Reading a nanobody against PaaI thioesterase, one mutant at a time

The starting design is a nanobody, the single-domain kind of antibody, 119 residues long. Its target is a PaaI family thioesterase from Phenylobacterium sp., possibly one domain of a longer protein. Residues in both chains are numbered straight along the sequences shown here, not by an antibody scheme.

Target: MIDLAERLNGDQTPIALLLGRTIIAADREGHVRLRFEARPEFCNGDGVVQGGLVAAMLDAALGAAVRAKAGADARPVTTEFSVRFVRPVCPGAVDAVGRVLAYAGRTAIVQAEVIDAEGQIIACATSTKLVKLK
Starting design: QVQLVESGGGLVQAGGSLRLSCAASGSISSINSYGWYRQAPGKQRELVATILSLGFTIYADSVKGRFTISRDNAKNTVYLQMNSLKPEDTAVYYCRHQDVFGYSAETYWGQGTQVTVSS

Predicted structure:
């Protein structure tokens, strides 16, 4: 478990660095827990993280879940994803979880949620990912 | 609409165990969470445990290792197994459900069940 999260963190993409993504925990069943750092530059005029940046964090969580399930070298390719915004996301630390719901052949069905400290859902997403192996 | 009914509370000696149940009825979406909260007299309500529809759990530090939250999606029921109970666990325990419908979330609470732990 610890080796997988460290392995996934070692392969930081430019977008993961921008979002301040840290994988806190991962397992080979495709369950992941993540933290992001939402910079003040991500905020709209109301001082909350713009929805597009919340969507980027959710998409990163979806991709991490696929790589946890399919292998750290897997390249998830988004074919679609749907995002629901429940409450505003504040700048600073942002917690998320992700899980592979189904995985067959080269297709993964995945879900992710941004949550508060009590586990209330703040935003969520579902997606179909095509999985390319190196 | 979701309605929540808790059961399983009661009086128990310190060191004992209880299992709380929370049965949910109504329209429940696939994206949801359940939580157990507790409130002792004169204190603020506090989180005990949360379980997401994705299976992830969160526990208050004061109950880690002693309490286990679980869910049965077929029965729309969430459970709290409480072991090694202490007098400090005495409180009314409330079930909370958050359900995400479309672009909003609704929060539902049960009426609560009393847990009393005697020394």
């Amino acid at each position: 478990m610890i080796d997988l999260a460290e392995r996934l963190n070692g392969d930081q993409t430019p977008i993961a660095l921008l979002l301040g993504r840290t994988i806190i925990a991962a397992d080979r069943e495709g369950h992941v827990r993540l933290r992001f750092e939402a910079r003040p530059e991500f905020c709209n005029g109301d001082g909350v993280v713009q929805g597009g940046l919340v969507a980027a964090m959710l998409d990163a969580a979806l991709g991490a879940a696929v790589r946890a399930k399919a292998g750290a070298d897997a390249r998830p390719v988004t074919t679609e994803f749907s995002v629901r915004f429940v409450r505003p996301v504040c700048p600073g630390a942002v917690d998320a979880v992700g899980r592979v719901l189904a995985y067959a052949g080269r297709t993964a069905i995945v879900q992710a949620e941004v949550i508060d400290a009590e586990g209330q859902i703040i935003a969520c997403a579902t997606s179909t990912k095509l999985v390319k192996l190196k | 609409q979701v309605q929540l009914v808790e059961s399983g509370g009661g009086l128990v000696q310190a060191g004992g165990s209880l299992r709380l149940s929370c049965a949910a009825s109504g329209s429940i979406s696939s994206i949801n969470s359940y939580g157990w909260y507790r409130q002792a007299p004169g204190k603020q309500r506090e989180l005990v445990a949360t379980i997401l529809s994705l299976g992830f759990t969160i526990y208050a530090d004061s109950v880690k290792g002693r309490f286990t939250i679980s869910r049965d999606n077929a029965k729309n029921t969430v459970y709290l197994q409480m072991n090694s109970l202490k007098p400090e666990d005495t409180a009314v325990y409330y079930c909370r459900h958050q359900d995400v419908f479309g672009y909003s979330a609704e929060t539902y609470w049960g009426q609560g069940t009393q847990v009393t732990v005697s020394s």

The nanobody sits on a surface built from the target's strands and the loops between them. Its first loop, CDR1, places I31 against the target's Q111 and C124. CDR2 does much of the work: T50 hydrogen-bonds to the backbone of the target's E118, L52 rests on I115, L54 lies over R99, Q111 and E113, and F56 covers H31, V32, V97 and G98. In CDR3, R96 and Q98 meet the target's Q120 and I121, and V100 touches V86 and I121. Two framework residues, Y37 and L47, meet E118.

The structures and the binding outcomes below are all computed, sensible estimates at best, and nothing here has been measured. Each mutant is made from the best design so far and compared with it.

Q: Explain whether the mutant carrying I58Y in CDR2 and Q98N in CDR3 gains or loses affinity for the target compared with the best design so far.
A: It is predicted to lose a great deal of affinity, so the starting design stays the best so far. I58 lies lightly against the target's R33, I115, A117, E118 and G119, while Q98 covers Q120 and I121 and its side chain hydrogen-bonds to the backbone of I121. In the mutant, neither new residue settles into a reliable position. Tyrosine is bulkier than isoleucine and asparagine is shorter than glutamine, so either change could plausibly upset the fit, and this mutant can't say which does.

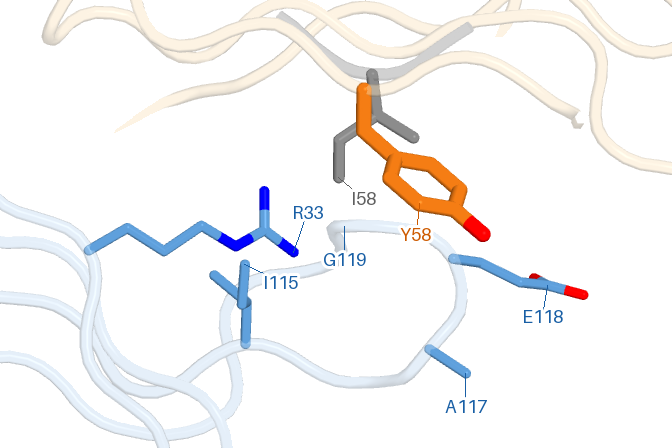
I58Y beside the target's R33, I115, A117, E118 and G119, with the old side chain in gray, the new one in orange and the target's residues in blue. Only one of the repeated predictions is pictured each time, with dashes for its possible hydrogen bonds; the text follows the consensus of the predictions, so the two can differ.

Q: State whether I31V, in CDR1, is favourable or unfavourable for binding.
A: Neither; it is predicted to be about neutral, and the best design so far doesn't change. I31 touches the target's Q111 and C124, and V31 touches I121 and C124. Valine is slightly smaller but just as greasy, which probably explains why so little is lost.

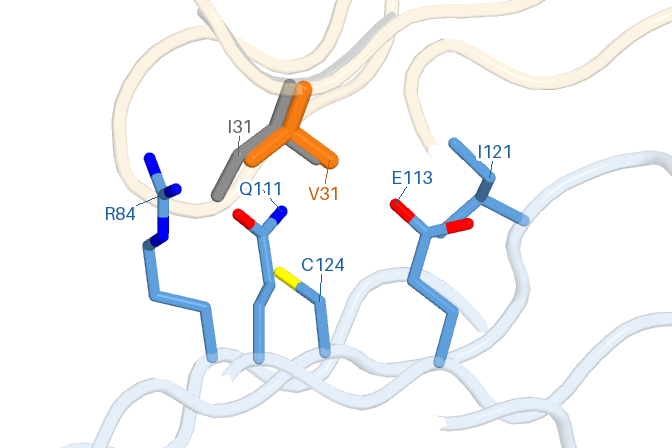
I31V with the target's R84, Q111, E113, I121 and C124.

Q: What's the binding verdict on S104D, in CDR3?
A: Indifferent: no real change is predicted, and the best design so far stands. S104 has no lasting contact with the target, and neither does D104. A new negative charge probably matters little where it has no close partner on the target.

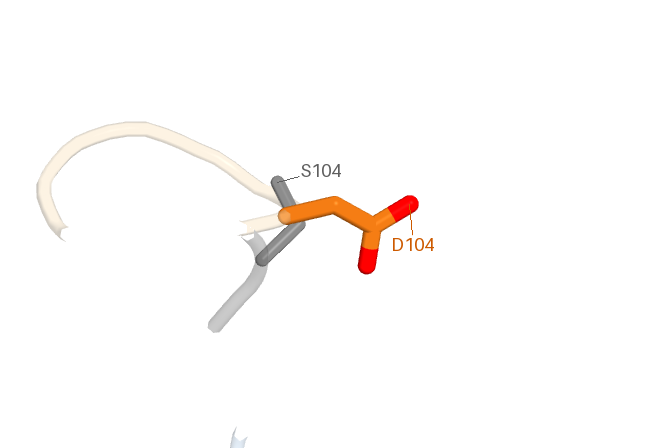
S104D, with no target residue close enough to be drawn.

Q: Is this binder a worse binder after F56M in CDR2 and S104L in CDR3 than the best design so far is?
A: Yes, it is predicted to bind much worse, and the mutant is dropped. F56 spreads over the target's H31, V32, V97 and G98, while S104 has no steady contact to lose. With both mutations in place, neither M56 nor L104 has a dependable position. Methionine lacks phenylalanine's flat aromatic ring, which may be part of the trouble, but leucine at 104 could also contribute.

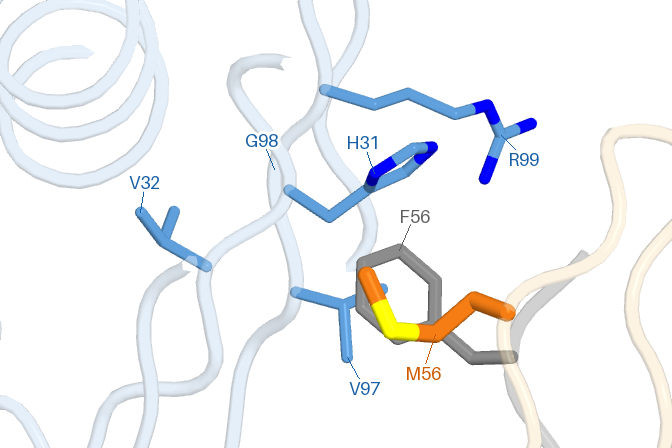
F56M with the target's H31, V32, V97, G98 and R99.

Q: Sort T57P, in CDR2, into one of three bins: stronger binder, weaker binder, or no change.
A: Weaker binder, by prediction, so the best design so far remains in place. T57 only grazes the target's R33, and P57 has no steady contact at all. The more telling loss is nearby, where the backbone of L54 gives up its hydrogen bond to the target's R99. Proline stiffens a chain, so it may be disturbing the loop around it.

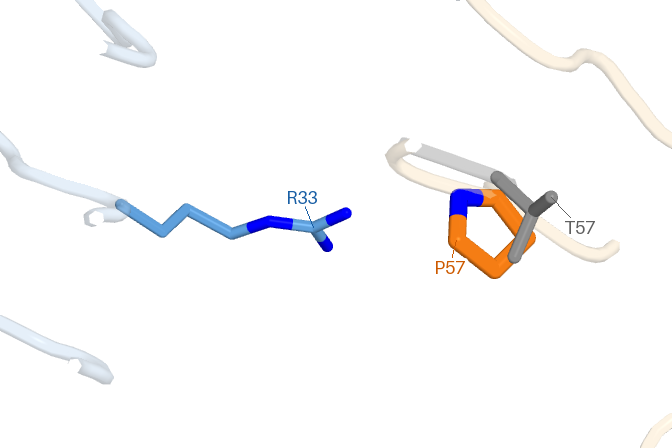
T57P with the target's R33.

Q: Explain whether the mutant with S33I in CDR1 and Q98E in CDR3 gains or loses affinity for the target compared with the best design so far.
A: It loses affinity, and by a large margin in the prediction; the best design so far is kept. S33 brushes the target's G119 and Q120, and Q98 holds Q120 and I121, including the hydrogen bond to the backbone of I121. Neither I33 nor E98 finds a trustworthy place. The pair swaps a small polar residue for a bulky greasy one and a neutral side chain for a charged one. Either could hurt, and the two effects can't be separated here.

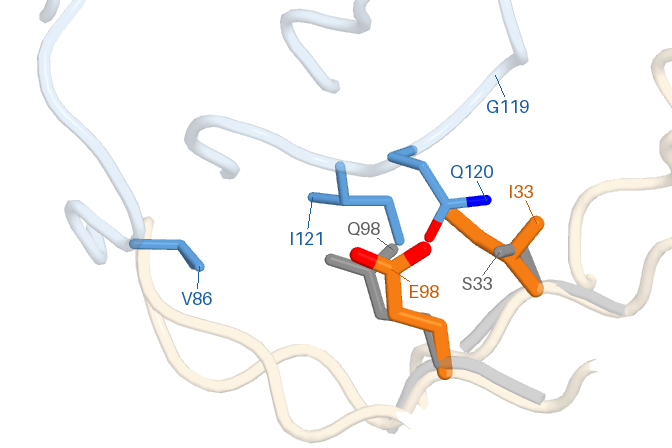
Q98E and S33I, laid onto the earlier design's pose, with the target's V86, G119, Q120 and I121.

Q: State whether L52I, in CDR2, is favourable or unfavourable for binding.
A: Unfavourable, according to the prediction, and the best design so far carries on unchanged. L52 rests on the target's I115, but I52 meets G119 instead. The neighbouring S53 picks up a hydrogen bond to the target's E113, while F56 loses its contact with G98. Leucine and isoleucine are equally greasy and equal in size, so the difference probably lies in their shape.

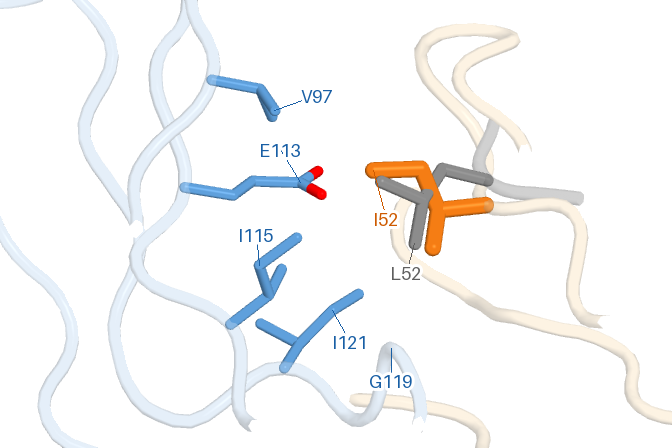
L52I with the target's V97, E113, I115, G119 and I121.

Q: What's the binding verdict on T50I, in CDR2?
A: Unfavorable: much weaker binding is predicted, and the mutation isn't kept. T50 touches the target's E118 and G119, and its side chain hydrogen-bonds to the backbone of E118. I50 has no reliable position. An isoleucine side chain can't form hydrogen bonds, so losing that one is a likely reason for the drop.

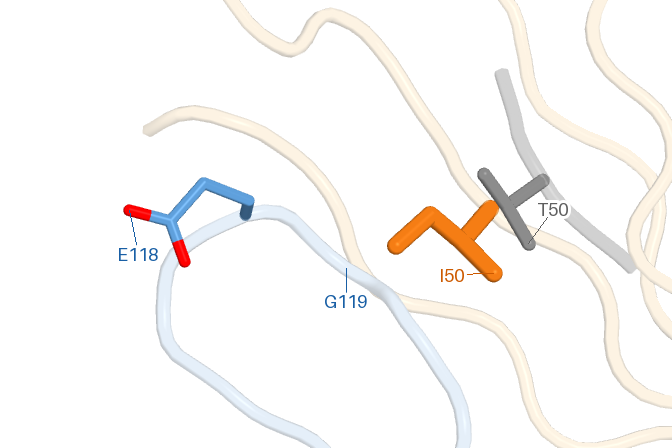
T50I with the target's E118 and G119.

Q: Is this binder a worse binder after Q98D, in CDR3, than the best design so far is?
A: Yes, it is predicted to bind worse, and the best design so far holds its place. Here a mutation at 98 is seen alone. Q98's contacts with the target's Q120 and I121 disappear, along with the hydrogen bond to the backbone of I121. In exchange, D98 forms a salt bridge with the target's R87. The binder's own R96 now sits near R87 too, positive beside positive, and V100 no longer touches V86. The new salt bridge apparently doesn't repay what is lost.

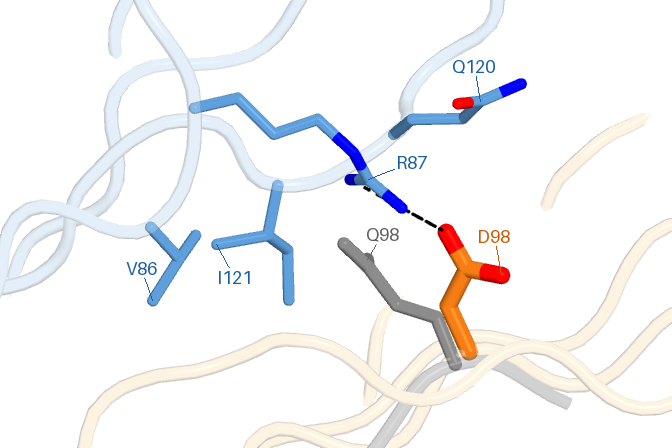
Q98D with the target's V86, R87, Q120 and I121.

Q: Sort F56L, in CDR2, into one of three bins: stronger binder, weaker binder, or no change.
A: Weaker binder, the prediction says, and F56 stays in the best design so far. F56 covers the target's H31, V32, V97 and G98, whereas L56 holds on to V97 alone. A105, in CDR3, gains a contact with the target's V86. Leucine is greasy too, but it is smaller and has no aromatic ring, so it probably covers too little of this patch.

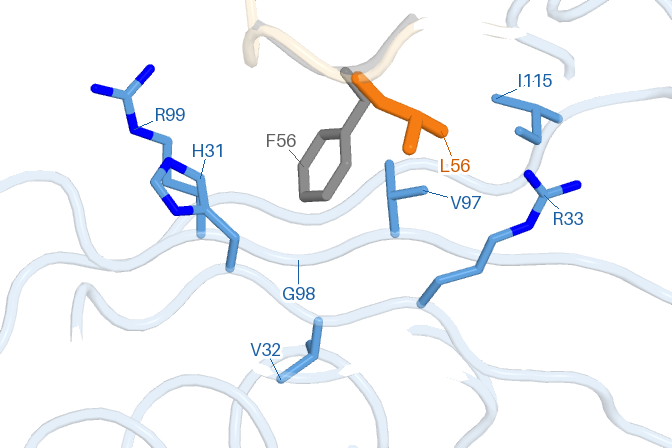
F56L with the target's H31, V32, R33, V97, G98, R99 and I115.

Q: Explain whether the mutant with L54Q in CDR2 and Q98M in CDR3 gains or loses affinity for the target compared with the best design so far.
A: It is expected to lose affinity heavily, and the best design so far is untouched. L54 lies against the target's R99, Q111 and E113, and its backbone hydrogen-bonds to R99. Q98 contributes its contacts with Q120 and I121. Both replacements are left without a clear position. L54Q puts a polar side chain where a greasy one was, and Q98M does the reverse, so each is a plausible culprit and neither can be singled out.

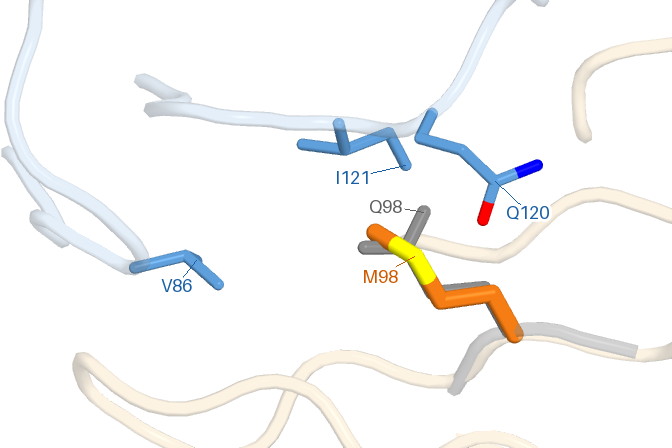
Q98M, laid onto the earlier design's pose, with the target's V86, Q120 and I121.

Q: State whether F56S, in CDR2, is favourable or unfavourable for binding.
A: Strongly unfavourable, as predicted, so the best design so far is still the starting one. The phenylalanine that covers the target's H31, V32, V97 and G98 gives way to a serine with no settled position. Serine is small and polar, and it probably can't fill the space the ring leaves behind.

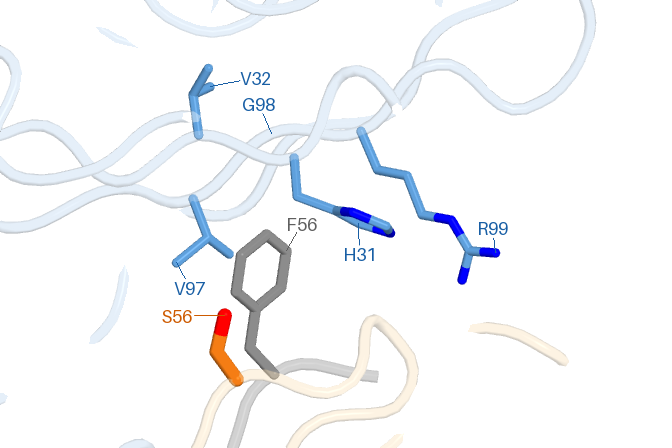
F56S with the target's H31, V32, V97, G98 and R99.

Q: What's the binding verdict on F101R and Y103S, made together in CDR3?
A: Favorable: stronger binding is predicted, and this mutant becomes the best design so far. The contacts don't show why. F101 has no steady contact with the target, and R101 only skims R84, another positive residue. Y103 lightly touches V83 and F85, and S103 lightly touches F85 and V86. Both mutations are carried forward, but the credit belongs to the pair, since neither is tested alone.

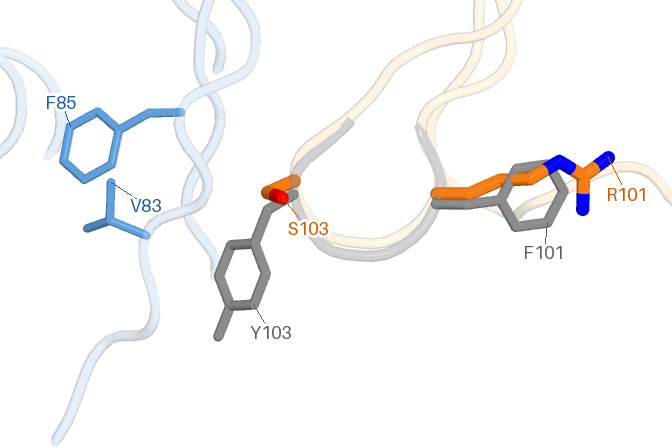
Y103S and F101R with the target's V83 and F85.

Q: Is this binder a worse binder after L54V, in CDR2, than the best design so far is?
A: Yes, much worse by prediction, and the best design so far keeps its leucine. L54 reaches the target's R99, Q111 and E113, but V54 touches only V97 and R99, and the backbone hydrogen bond to R99 is gone. Around it, L52 loses I121 and F56 loses G98, while F56 gains R33 and A105 gains V86. Valine is greasy but smaller than leucine, so it probably fills this spot poorly.

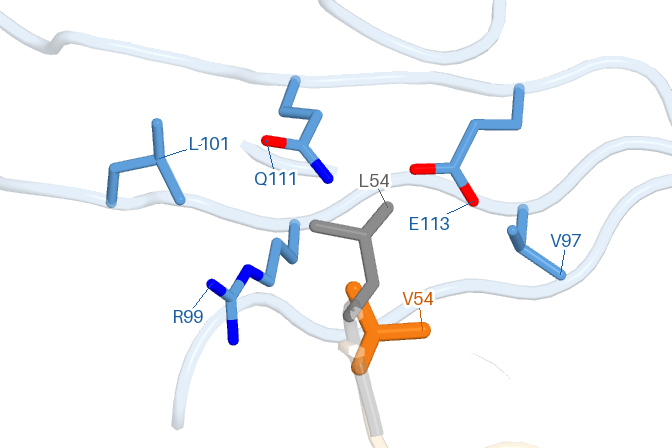
L54V with the target's V97, R99, L101, Q111 and E113.

Q: Sort I31V, in CDR1, now made alongside R101 and S103, into one of three bins: stronger binder, weaker binder, or no change.
A: Stronger binder, in the prediction, and it becomes the best design so far. The same mutation looked neutral in the starting design. V31's own contacts are the same as they were then, with the target's I121 and C124 in place of Q111 and C124. What is new is a hydrogen bond from the backbone of G102, in CDR3, to the target's R84. That bond may account for the gain, though the contacts don't prove it.

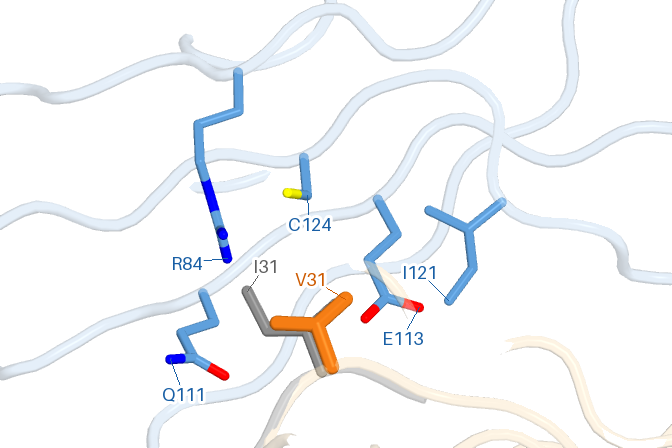
I31V with the target's R84, Q111, E113, I121 and C124.

Q: Explain whether the F56W mutant, changed in CDR2, gains or loses affinity for the target compared with the best design so far.
A: It is predicted to lose affinity, so F56 stays. In the best design so far, F56 covers the target's H31, V32, R33, V97 and G98. W56 gives up G98 but adds A25 and a hydrogen bond to the backbone of V32. More contact doesn't mean better binding here. Tryptophan is larger than phenylalanine, and may simply be too big for the site.

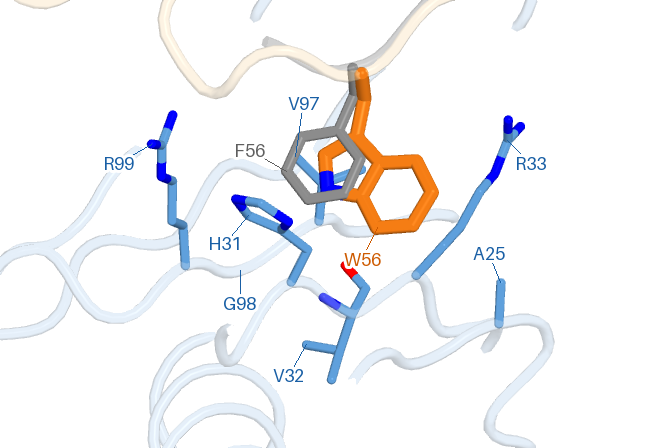
F56W with the target's A25, H31, V32, R33, V97, G98 and R99.

The best design overall is therefore the one carrying I31V, F101R and Y103S, and it is predicted to bind far better than the starting design.

Final design: QVQLVESGGGLVQAGGSLRLSCAASGSISSVNSYGWYRQAPGKQRELVATILSLGFTIYADSVKGRFTISRDNAKNTVYLQMNSLKPEDTAVYYCRHQDVRGSSAETYWGQGTQVTVSS

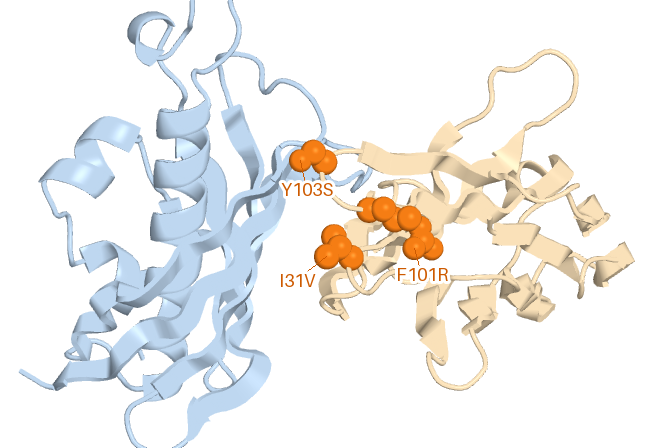
The whole final complex, with the target in pale blue, the binder in pale orange, and the side chains that differ from the start as orange spheres.

What does this target want from a binder? The predictions favor a CDR2 that is left largely alone. Position 56 wants phenylalanine: leucine and tryptophan are both predicted to be worse, serine much worse, and methionine fails in company with S104L. Position 54 wants leucine, since valine costs a lot and glutamine fails alongside Q98M. Position 52 prefers leucine to isoleucine. Position 50 needs threonine's hydrogen bond to the backbone of the target's E118, and a purely greasy isoleucine is a poor trade. Proline at 57 is best avoided.

In CDR3, position 98 favors glutamine, which meets the target's Q120 and I121. Aspartate is worse by itself, while asparagine, glutamate and methionine fail only in pairs, so the case against those three is weaker. Arginine at 101 with serine at 103 helps as a pair, for reasons the contacts leave open. Position 104 tolerates aspartate, and its leucine was never tried alone.

In CDR1, position 31 takes a small greasy side chain, with valine neutral in one setting and helpful in another. Mutations at 33 and 58 appear only in failed pairs, so they teach little on their own. Y37, L47, R96 and V100 also touch the target but were never varied, so their importance remains untested.